Mutating a nanobody against a bacterial HD-GYP domain-containing protein

Target sequence: MEVERTLFRKYVVHSLNDLKSRCNYLFSHCLNVSNITVSIGKRLDNGQVELNALELAGILHDIGKTRICSEILNKTGELTSDEWQTIKRHPEIGYVMLVNIEGMSKIAEGILFHHEQYDGSGYPLGLKGGQIPLFSRIIAVADAYDAMTANRPYRKKMTSKAAIEELIRCSGRQFDPEIVKVFLQAYNNHEIMYTM

Starting nanobody: QVQLVETGGGLVQPGGSLRLSCAASGFNFEISGMGWARQVPGKGLEWVSYINYRGTTSYQDSVKGRFTISRDNAKSTVYLQMNSLKPEDTAVYYCATERYYAFEGYPEYSWGQGTQVTVSS

The predicted pose of the binder on its target:
């Protein structure tokens, strides 16, 4: 048990360092998403949300990008169709990297579906509404918020107010309305740490 | 420069039909999601219909069965066919696009100027 935890911790640290070396923004992005997902999870019924597993799912949600070439990952403009198809594999790649590790199946499932959209228009399977795992629905909101508010050299960040307006606008279409509601409660209660 | 230009709005009697068009330019249309939202007078903005890059569609419940979204990638145009119009469909209708970047998490949304639809009793 202790040896397995030590080997797993080393694997996670190595994988995160690989992400950081491949793209400057992914490391901080994964940490921010993890913090936001935990803030959301704390406000949900704790009997249904394993916060330690949710924290780890947030940290690892983009781990599959370690298998995508740096040229595509670091592209600053709009993607071609082929590049988009390549990027879209990262949830499945991340799932495969984690699913056979003992105790990681729920986390791996959460990562596999974190780009599913609540209305069924997402990927990889087009799951709709409650078919999408809870971890995936939480990660989707956290991921979008960080992506809109983080500094990047080739994209102007949005204000927190503007990002919140986008989350509300997309509620029920892209995002689970209940998760958006809980995020807003956490935000209004100053539980989303980095906003100014 | 992303441009979205809506046309086809106007005044119509209850039970009538309109077809909205949105001509798009300045981005890779074929990998983008496209949609329609509406601003109802005195109320907030609400989504109406969405079509992803593969042609998968979704609709707000109040318009399902009456409205049809479609896209023509060769013309970089998205359409909203609105049948059996009701007074409560009166709104400014906006075309929107989802555009994707390599460092994803959230697509960038862009909006058109809107077109007025009025269903007069």
């Amino acid at each position: 048990m202790e040896v397995e935890r030590t080997l797993f911790r080393k694997y996670v640290v190595h994988s995160l360092n690989d992400l950081k070396s491949r793209c400057n923004y992914l490391f901080s992005h994964c940490l921010n998403v993890s913090n936001i997902t935990v803030s959301i999870g704390k406000r949900l019924d704790n009997g249904q949300v394993e916060l330690n597993a949710l924290e780890l799912a947030g940290i690892l949600h983009d781990i599959g990008k370690t298998r995508i070439c740096s040229e595509i990952l670091n592209k600053t403009g709009e993607l071609t169709s082929d590049e988009w198809q390549t990027i879209k594999r990262h949830p499945e790649i991340g799932y495969v990297m984690l699913v056979n590790i003992e105790g990681m199946s729920k986390i791996a499932e959460g990562i596999l579906f974190h780009h599913e959209q609540y209305d069924g228009s997402g990927y990889p399977l087009g799951l709709k509404g409650g078919q999408i795992p809870l971890f995936s629905r939480i990660i989707a909101v956290a991921d979008a918020y960080d992506a809109m508010t983080a500094n990047r050299p080739y994209r102007k960040k949005m204000t927190s107010k503007a990002a919140i307006e986008e989350l509300i606008r997309c509620s029920g279409r892209q995002f689970d309305p209940e998760i958006v509601k809980v995020f807003l409660q956490a935000y209004n209660n100053h539980e989303i740490m980095y906003t100014m | 420069q992303v441009q979205l230009v809506e046309t086809g709005g106007g005044l119509v009697q209850p039970g009538g039909s309109l077809r909205l068009s949105c001509a798009a330019s300045g981005f890779n249309f074929e990998i983008s999601g496209m949609g329609w939202a509406r601003q109802v007078p005195g109320k907030g903005l609400e989504w109406v219909s969405y079509i992803n890059y593969r042609g998968t569609t979704s609709y707000q419940d109040s318009v399902k069965g009456r409205f049809t979204i479609s896209r023509d990638n060769a013309k970089s145009t998205v359409y909203l066919q609105m049948n059996s119009l009701k007074p409560e469909d009166t709104a400014v209708y906006y075309c929107a696009t989802e555009r994707y970047y390599a460092f994803e998490g959230y697509p960038e949304y862009s909006w058109g100027q809107g077109t007025q639809v009025t269903v007069s009793s």

All structures and binding outcomes here are computed, not measured. Residues are numbered sequentially along each chain, without an antibody numbering scheme.

The starting binder lays its CDR3 across target helices and loops, reaching Tyr25, Glu78, Trp84, Met148 and Arg173. Its CDR1 sits by the target's Leu79 and Ser81, its CDR2 by Lys88 and Asp119 to Gly122, and its framework against Arg169 and Arg173.

Step 1. Problem: Which binds more tightly, the Y106K, Y109D variant or the starting design? Solution: The starting design, by a wide predicted margin. In CDR3, Tyr106 packs against the target's Ala144, Met148 and Phe175 and hydrogen-bonds to Glu166, while Tyr109 bonds to Arg173 and Gln174. The variant has no reliable pose, perhaps because charged side chains cannot replace the rings' packing.

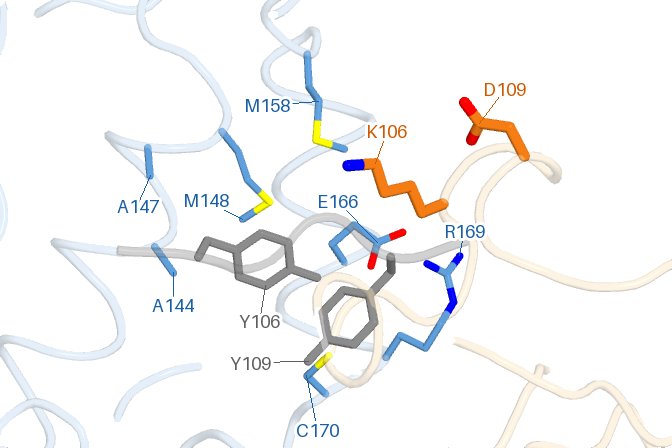
Y106K and Y109D overlaid on the earlier pose near target Met148, Glu166 and Arg169, with old side chains gray, new ones orange and target residues blue. In every panel, a dashed line is a polar contact in that particular model; the text follows the consensus of the predictions, so the two can differ.

Step 2. Problem: Does Y50N with F103W impair binding? Solution: Yes, predicted binding is impaired. In CDR2, the smaller Asn50 keeps the target's Arg173 but loses Ser121. In CDR3, Trp103 keeps the target's Tyr25 and adds Arg152. The lost packing may outweigh the gain, though neither mutation is tested alone.

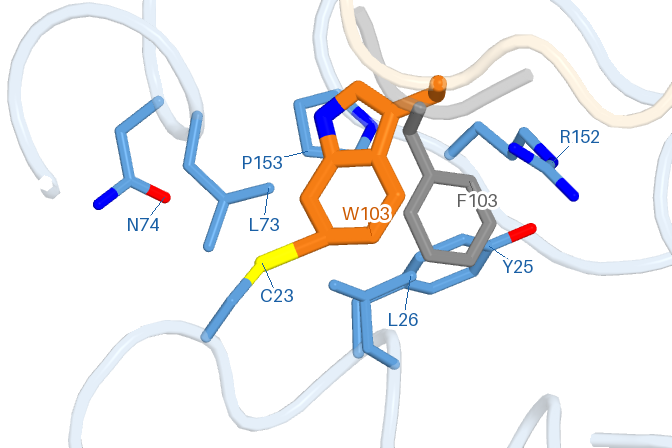
F103W with target Tyr25, Leu73 and Arg152.

Step 3. Problem: Would Y101W with E104F disrupt binding? Solution: Yes, it is expected to weaken. In CDR3, Tyr101 rests on the target's Gly77, and Glu104 only grazes Lys65 and Ala147. With two bulkier residues the placement becomes uncertain, and these few contacts do not explain why.

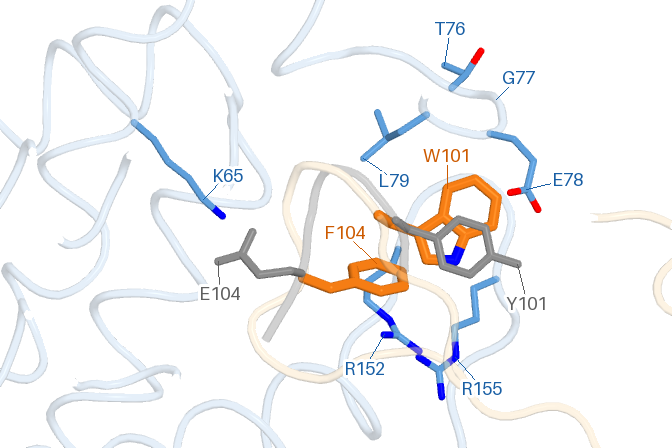
E104F and Y101W with target Lys65, Gly77 and Arg155.

Step 4. Problem: Compare E98Y with the best design so far: which binds more tightly? Solution: The best design so far is predicted to, by far. Glu98 in CDR3 forms a salt bridge with the target's Arg173. Tyrosine removes the charge and adds bulk, either of which could explain why no convincing pose emerges.

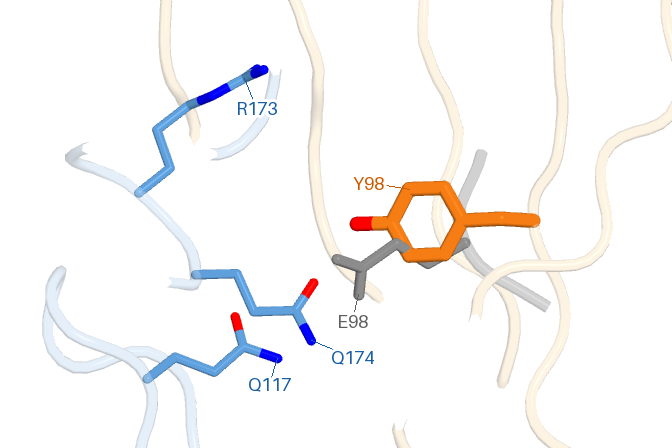
E98Y with target Gln117, Arg173 and Gln174.

Step 5. Problem: Does A102P with Y109G impair binding? Solution: Yes, severely in the prediction. The binder's Ala102 packs on the target's Leu73, and glycine cannot make Tyr109's side-chain bonds. Proline restricts the backbone while glycine loosens it, so a reshaped CDR3 may underlie the now doubtful pose.

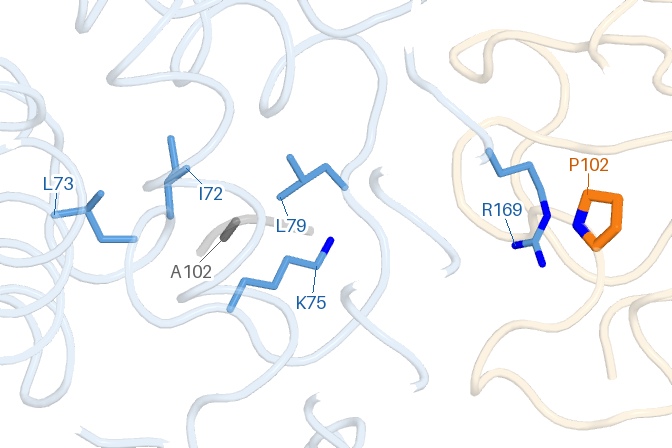
A102P overlaid on the earlier pose near target Ile72, Leu73 and Leu79.

Step 6. Problem: Would Y101L with Y106F disrupt binding? Solution: Yes, modelled binding falls sharply. Leucine removes the binder's ring beside the target's Gly77, and phenylalanine lacks the hydroxyl Tyr106 offers the target's Glu166. That bond may matter, but without a dependable pose the two effects cannot be separated.

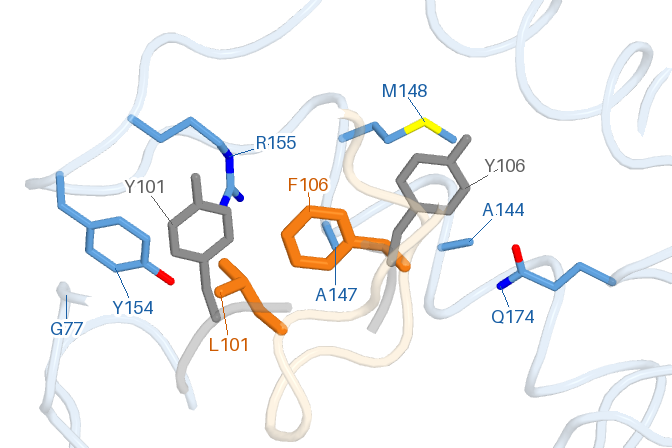
Y106F and Y101L with target Gly77, Ala144 and Met148.

Step 7. Problem: Which binds more tightly, E98W or the best design so far? Solution: The best design so far, with a large predicted lead. Tryptophan also removes the salt bridge to the target's Arg173 and leaves the pose unresolved. Large aromatic side chains seem unsuited to binder position 98.

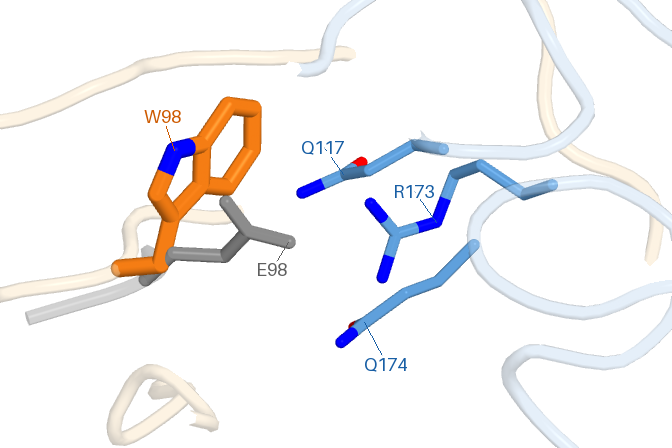
E98W with target Gln117, Arg173 and Gln174.

Step 8. Problem: Does R54Y with R99Y impair binding? Solution: Yes, computed binding is much weaker. Arg54 in CDR2 bonds to the backbone of the target's Gly122, although it lies near the like-charged Lys88. Arg99 in CDR3 pairs with the target's Glu78. No trustworthy pose remains, suggesting that relieving the repulsion does not repay the lost polar contacts.

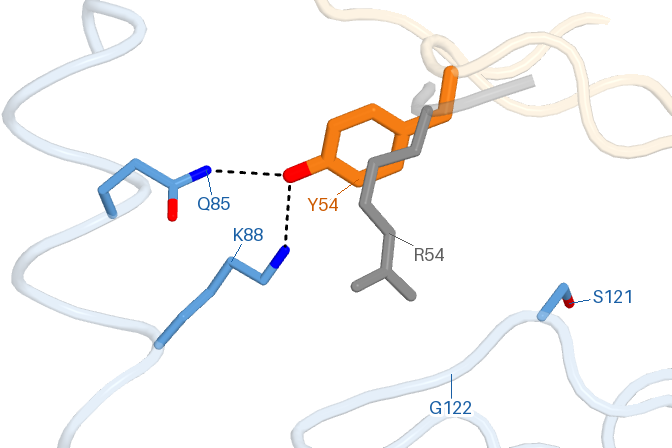
R54Y with target Lys88, Ser121 and Gly122.

Step 9. Problem: Would N28Y with Y101W disrupt binding? Solution: Yes, a large loss is predicted. Asn28 in CDR1 hydrogen-bonds to the backbone of the target's Leu79, which a long tyrosine may be unable to copy. As in step 3, a variant carrying Trp101 cannot be placed reliably, but that mutation is never isolated.

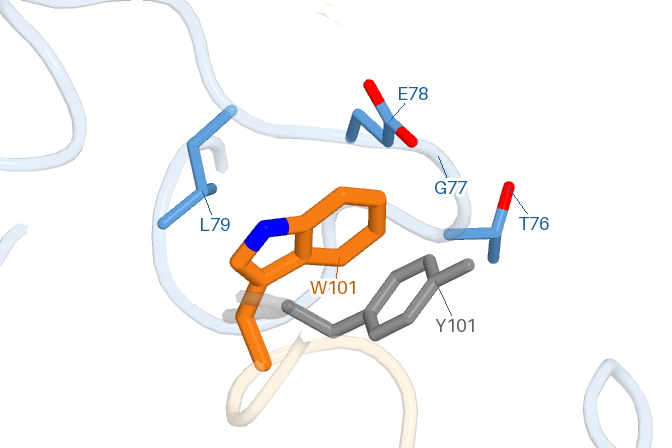
Y101W overlaid on the earlier pose beside target Thr76, Gly77 and Glu78.

Step 10. Problem: Compare Y50E, P107V with the best design so far: which binds more tightly? Solution: The prediction strongly favors the best design so far, and the variant's pose is uncertain. Glu50 could in principle pair with the target's Arg173, but it gives up the ring's packing. Pro107 has no consistent target contact, though it may hold CDR3 in shape.

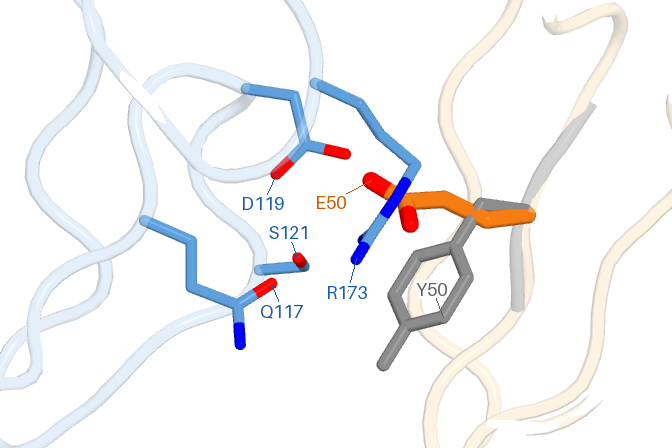
Y50E overlaid on the earlier pose near target Asp119, Ser121 and Arg173.

Step 11. Problem: Does Y100R impair binding? Solution: No, it greatly improves predicted binding and is carried forward. Arg100 in CDR3 packs on the target's Trp84 as tyrosine did, and its backbone bonds to that of Leu79. A cation against an indole ring is often favorable, which may help here. The binder's Trp47 gains the target's Cys170, and its Glu104 bonds to Tyr123. The binder's Glu98 loses its salt bridge, so bulk may have mattered more than charge in steps 4 and 7.

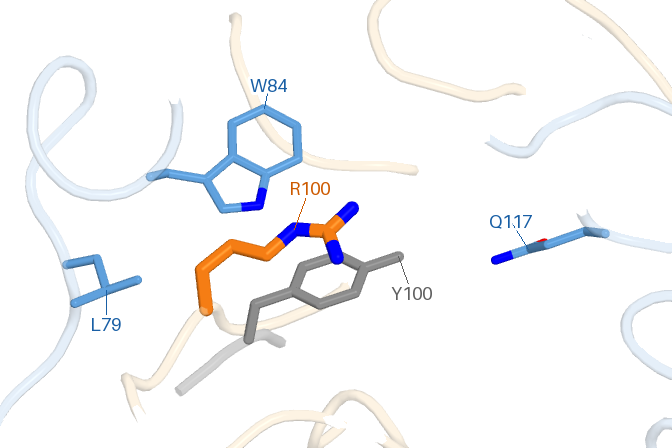
Y100R with target Leu79, Trp84 and Gln117.

Step 12. Problem: Would R100Y with E104Q disrupt binding? Solution: Yes, expected binding drops steeply. The restored Tyr100 keeps both the Leu79 backbone bond and the Trp84 packing on the target, so those contacts alone do not explain arginine's advantage. Gln104 loses the bond to the target's Tyr123 and only brushes His115. The binder's CDR3 gains contacts around the target's Lys65 and Leu73, while its framework loses some at Arg169 and Cys170.

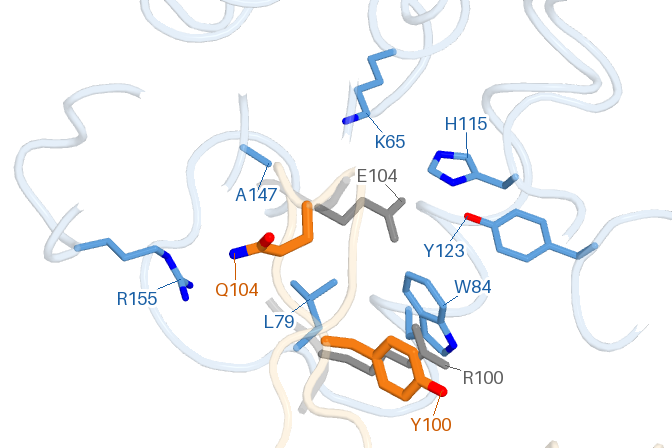
E104Q and R100Y with target Trp84, His115 and Tyr123.

Step 13. Problem: Which binds more tightly, the I31T, S58D variant or the best design so far? Solution: The best design so far, by a large computed margin. Ile31 in CDR1 packs on the target's Ser81 and Trp84, and Ser58 in CDR2 bonds to Asp119. Threonine offers less nonpolar surface and aspartate would face another acid, so either may account for the unsettled pose.

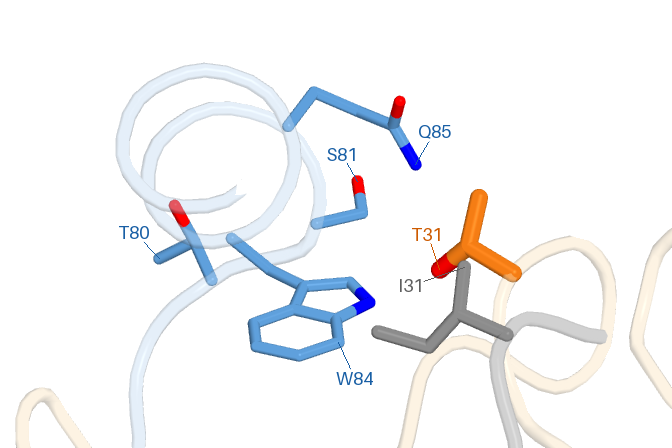
I31T with target Thr80, Ser81 and Trp84.

Step 14. Problem: Does Y101R with F103E impair binding? Solution: No, predicted binding improves, and both mutations join Y100R in the best design so far. Arg101 trades packing on the target's Gly77 and Glu78 for a bond to the Thr76 backbone and packing on Tyr154. Glu103 loses the target's His29 and Arg155 but keeps Tyr25 and Ala147, adding a salt bridge to Arg152 and a hydrogen bond to Tyr154. These polar partners plausibly outweigh its closeness to the target's Asp143, though the credit belongs to the pair.

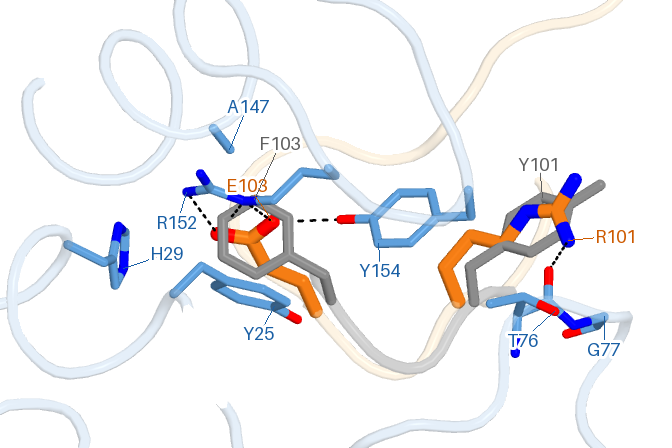
F103E and Y101R with target Tyr25, Thr76, Arg152 and Tyr154.

Step 15. Problem: Would G105D disrupt binding? Solution: Yes, modelled binding weakens. Gly105 in CDR3 makes only glancing contact. Aspartate gains a hydrogen bond to the target's His29 and a salt bridge to Lys65, but sits near Asp62 and Asp143. The binder's Glu103 also loses the target's Ala147 and Tyr154. Repulsion and a displaced neighbor probably cost more than the new bonds return.

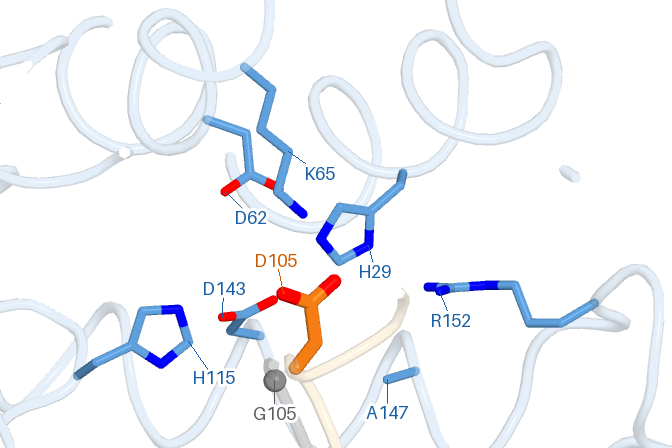
G105D with target His29, Asp62, Lys65 and Asp143.

Step 16. Problem: Compare Y50D, Y53F with the best design so far: which binds more tightly? Solution: The best design so far is expected to bind far better, and the variant finds no secure pose. In CDR2, Asp50 removes the ring from the target's Ser121 and Arg173, and Phe53 lacks the hydroxyl for bonding to Lys88. Either loss could be responsible.

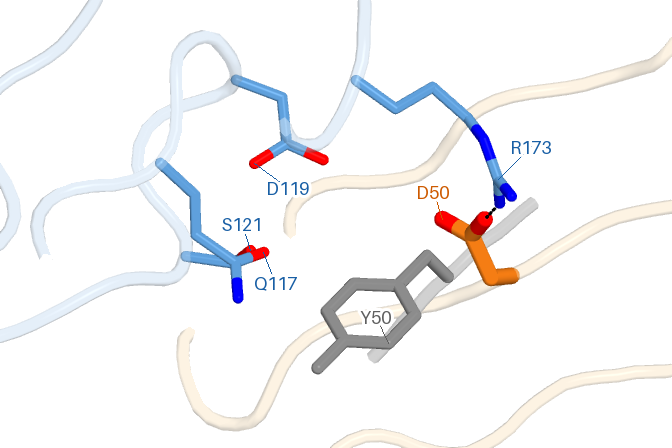
Y50D with target Asp119, Ser121 and Arg173.

Step 17. Problem: Does R99S with G105D impair binding? Solution: Yes, heavily, according to the prediction. Serine cannot form the binder's salt bridge with the target's Glu78. G105D alone kept a defined pose and this pair does not, which suggests that Arg99 helps anchor CDR3.

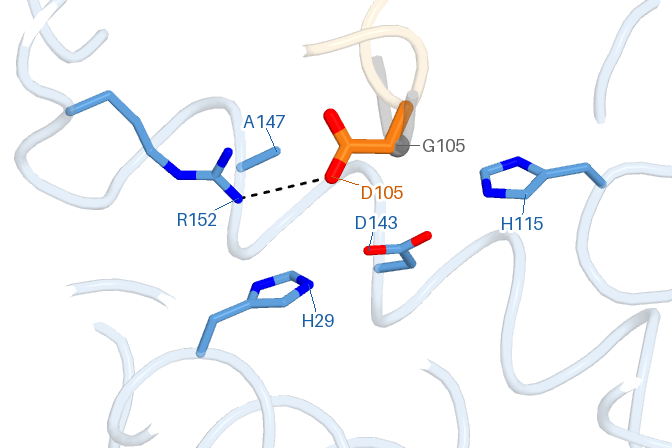
G105D with target His29, His115 and Asp143.

The best design overall carries Y100R, Y101R and F103E. Its modelled interface is confident, and it is predicted to bind far better than the start.

Final nanobody: QVQLVETGGGLVQPGGSLRLSCAASGFNFEISGMGWARQVPGKGLEWVSYINYRGTTSYQDSVKGRFTISRDNAKSTVYLQMNSLKPEDTAVYYCATERRRAEEGYPEYSWGQGTQVTVSS

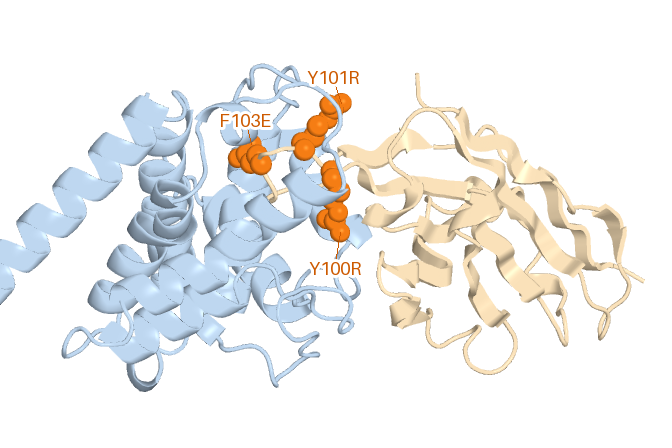
The final complex, with the target pale blue, the binder pale orange and side chains that differ from the start as orange spheres.

For this target, the predictions favor a charged CDR3 with aromatic support. Binder position 100 prefers arginine against the target's Trp84, the one gain traced to a single mutation. Arg101 and Glu103 work as a pair, meeting the target's Thr76, Arg152 and Tyr154. Keep the binder's Arg99 opposite the target's Glu78, and its Glu104 by Trp84 and His115.

Evidence for the remaining positions comes from paired mutations and is less certain. It favors binder tyrosines at 50, 53, 106 and 109, facing the target's Ser121, Lys88, Glu166 and Arg173 respectively. It also favors Asn28 and Ile31 along the target's Leu79 to Trp84, and Ser58 beside Asp119. The predictions advise against large rings at binder position 98 and aspartate at 105, where glycine leaves room beside the target's acids.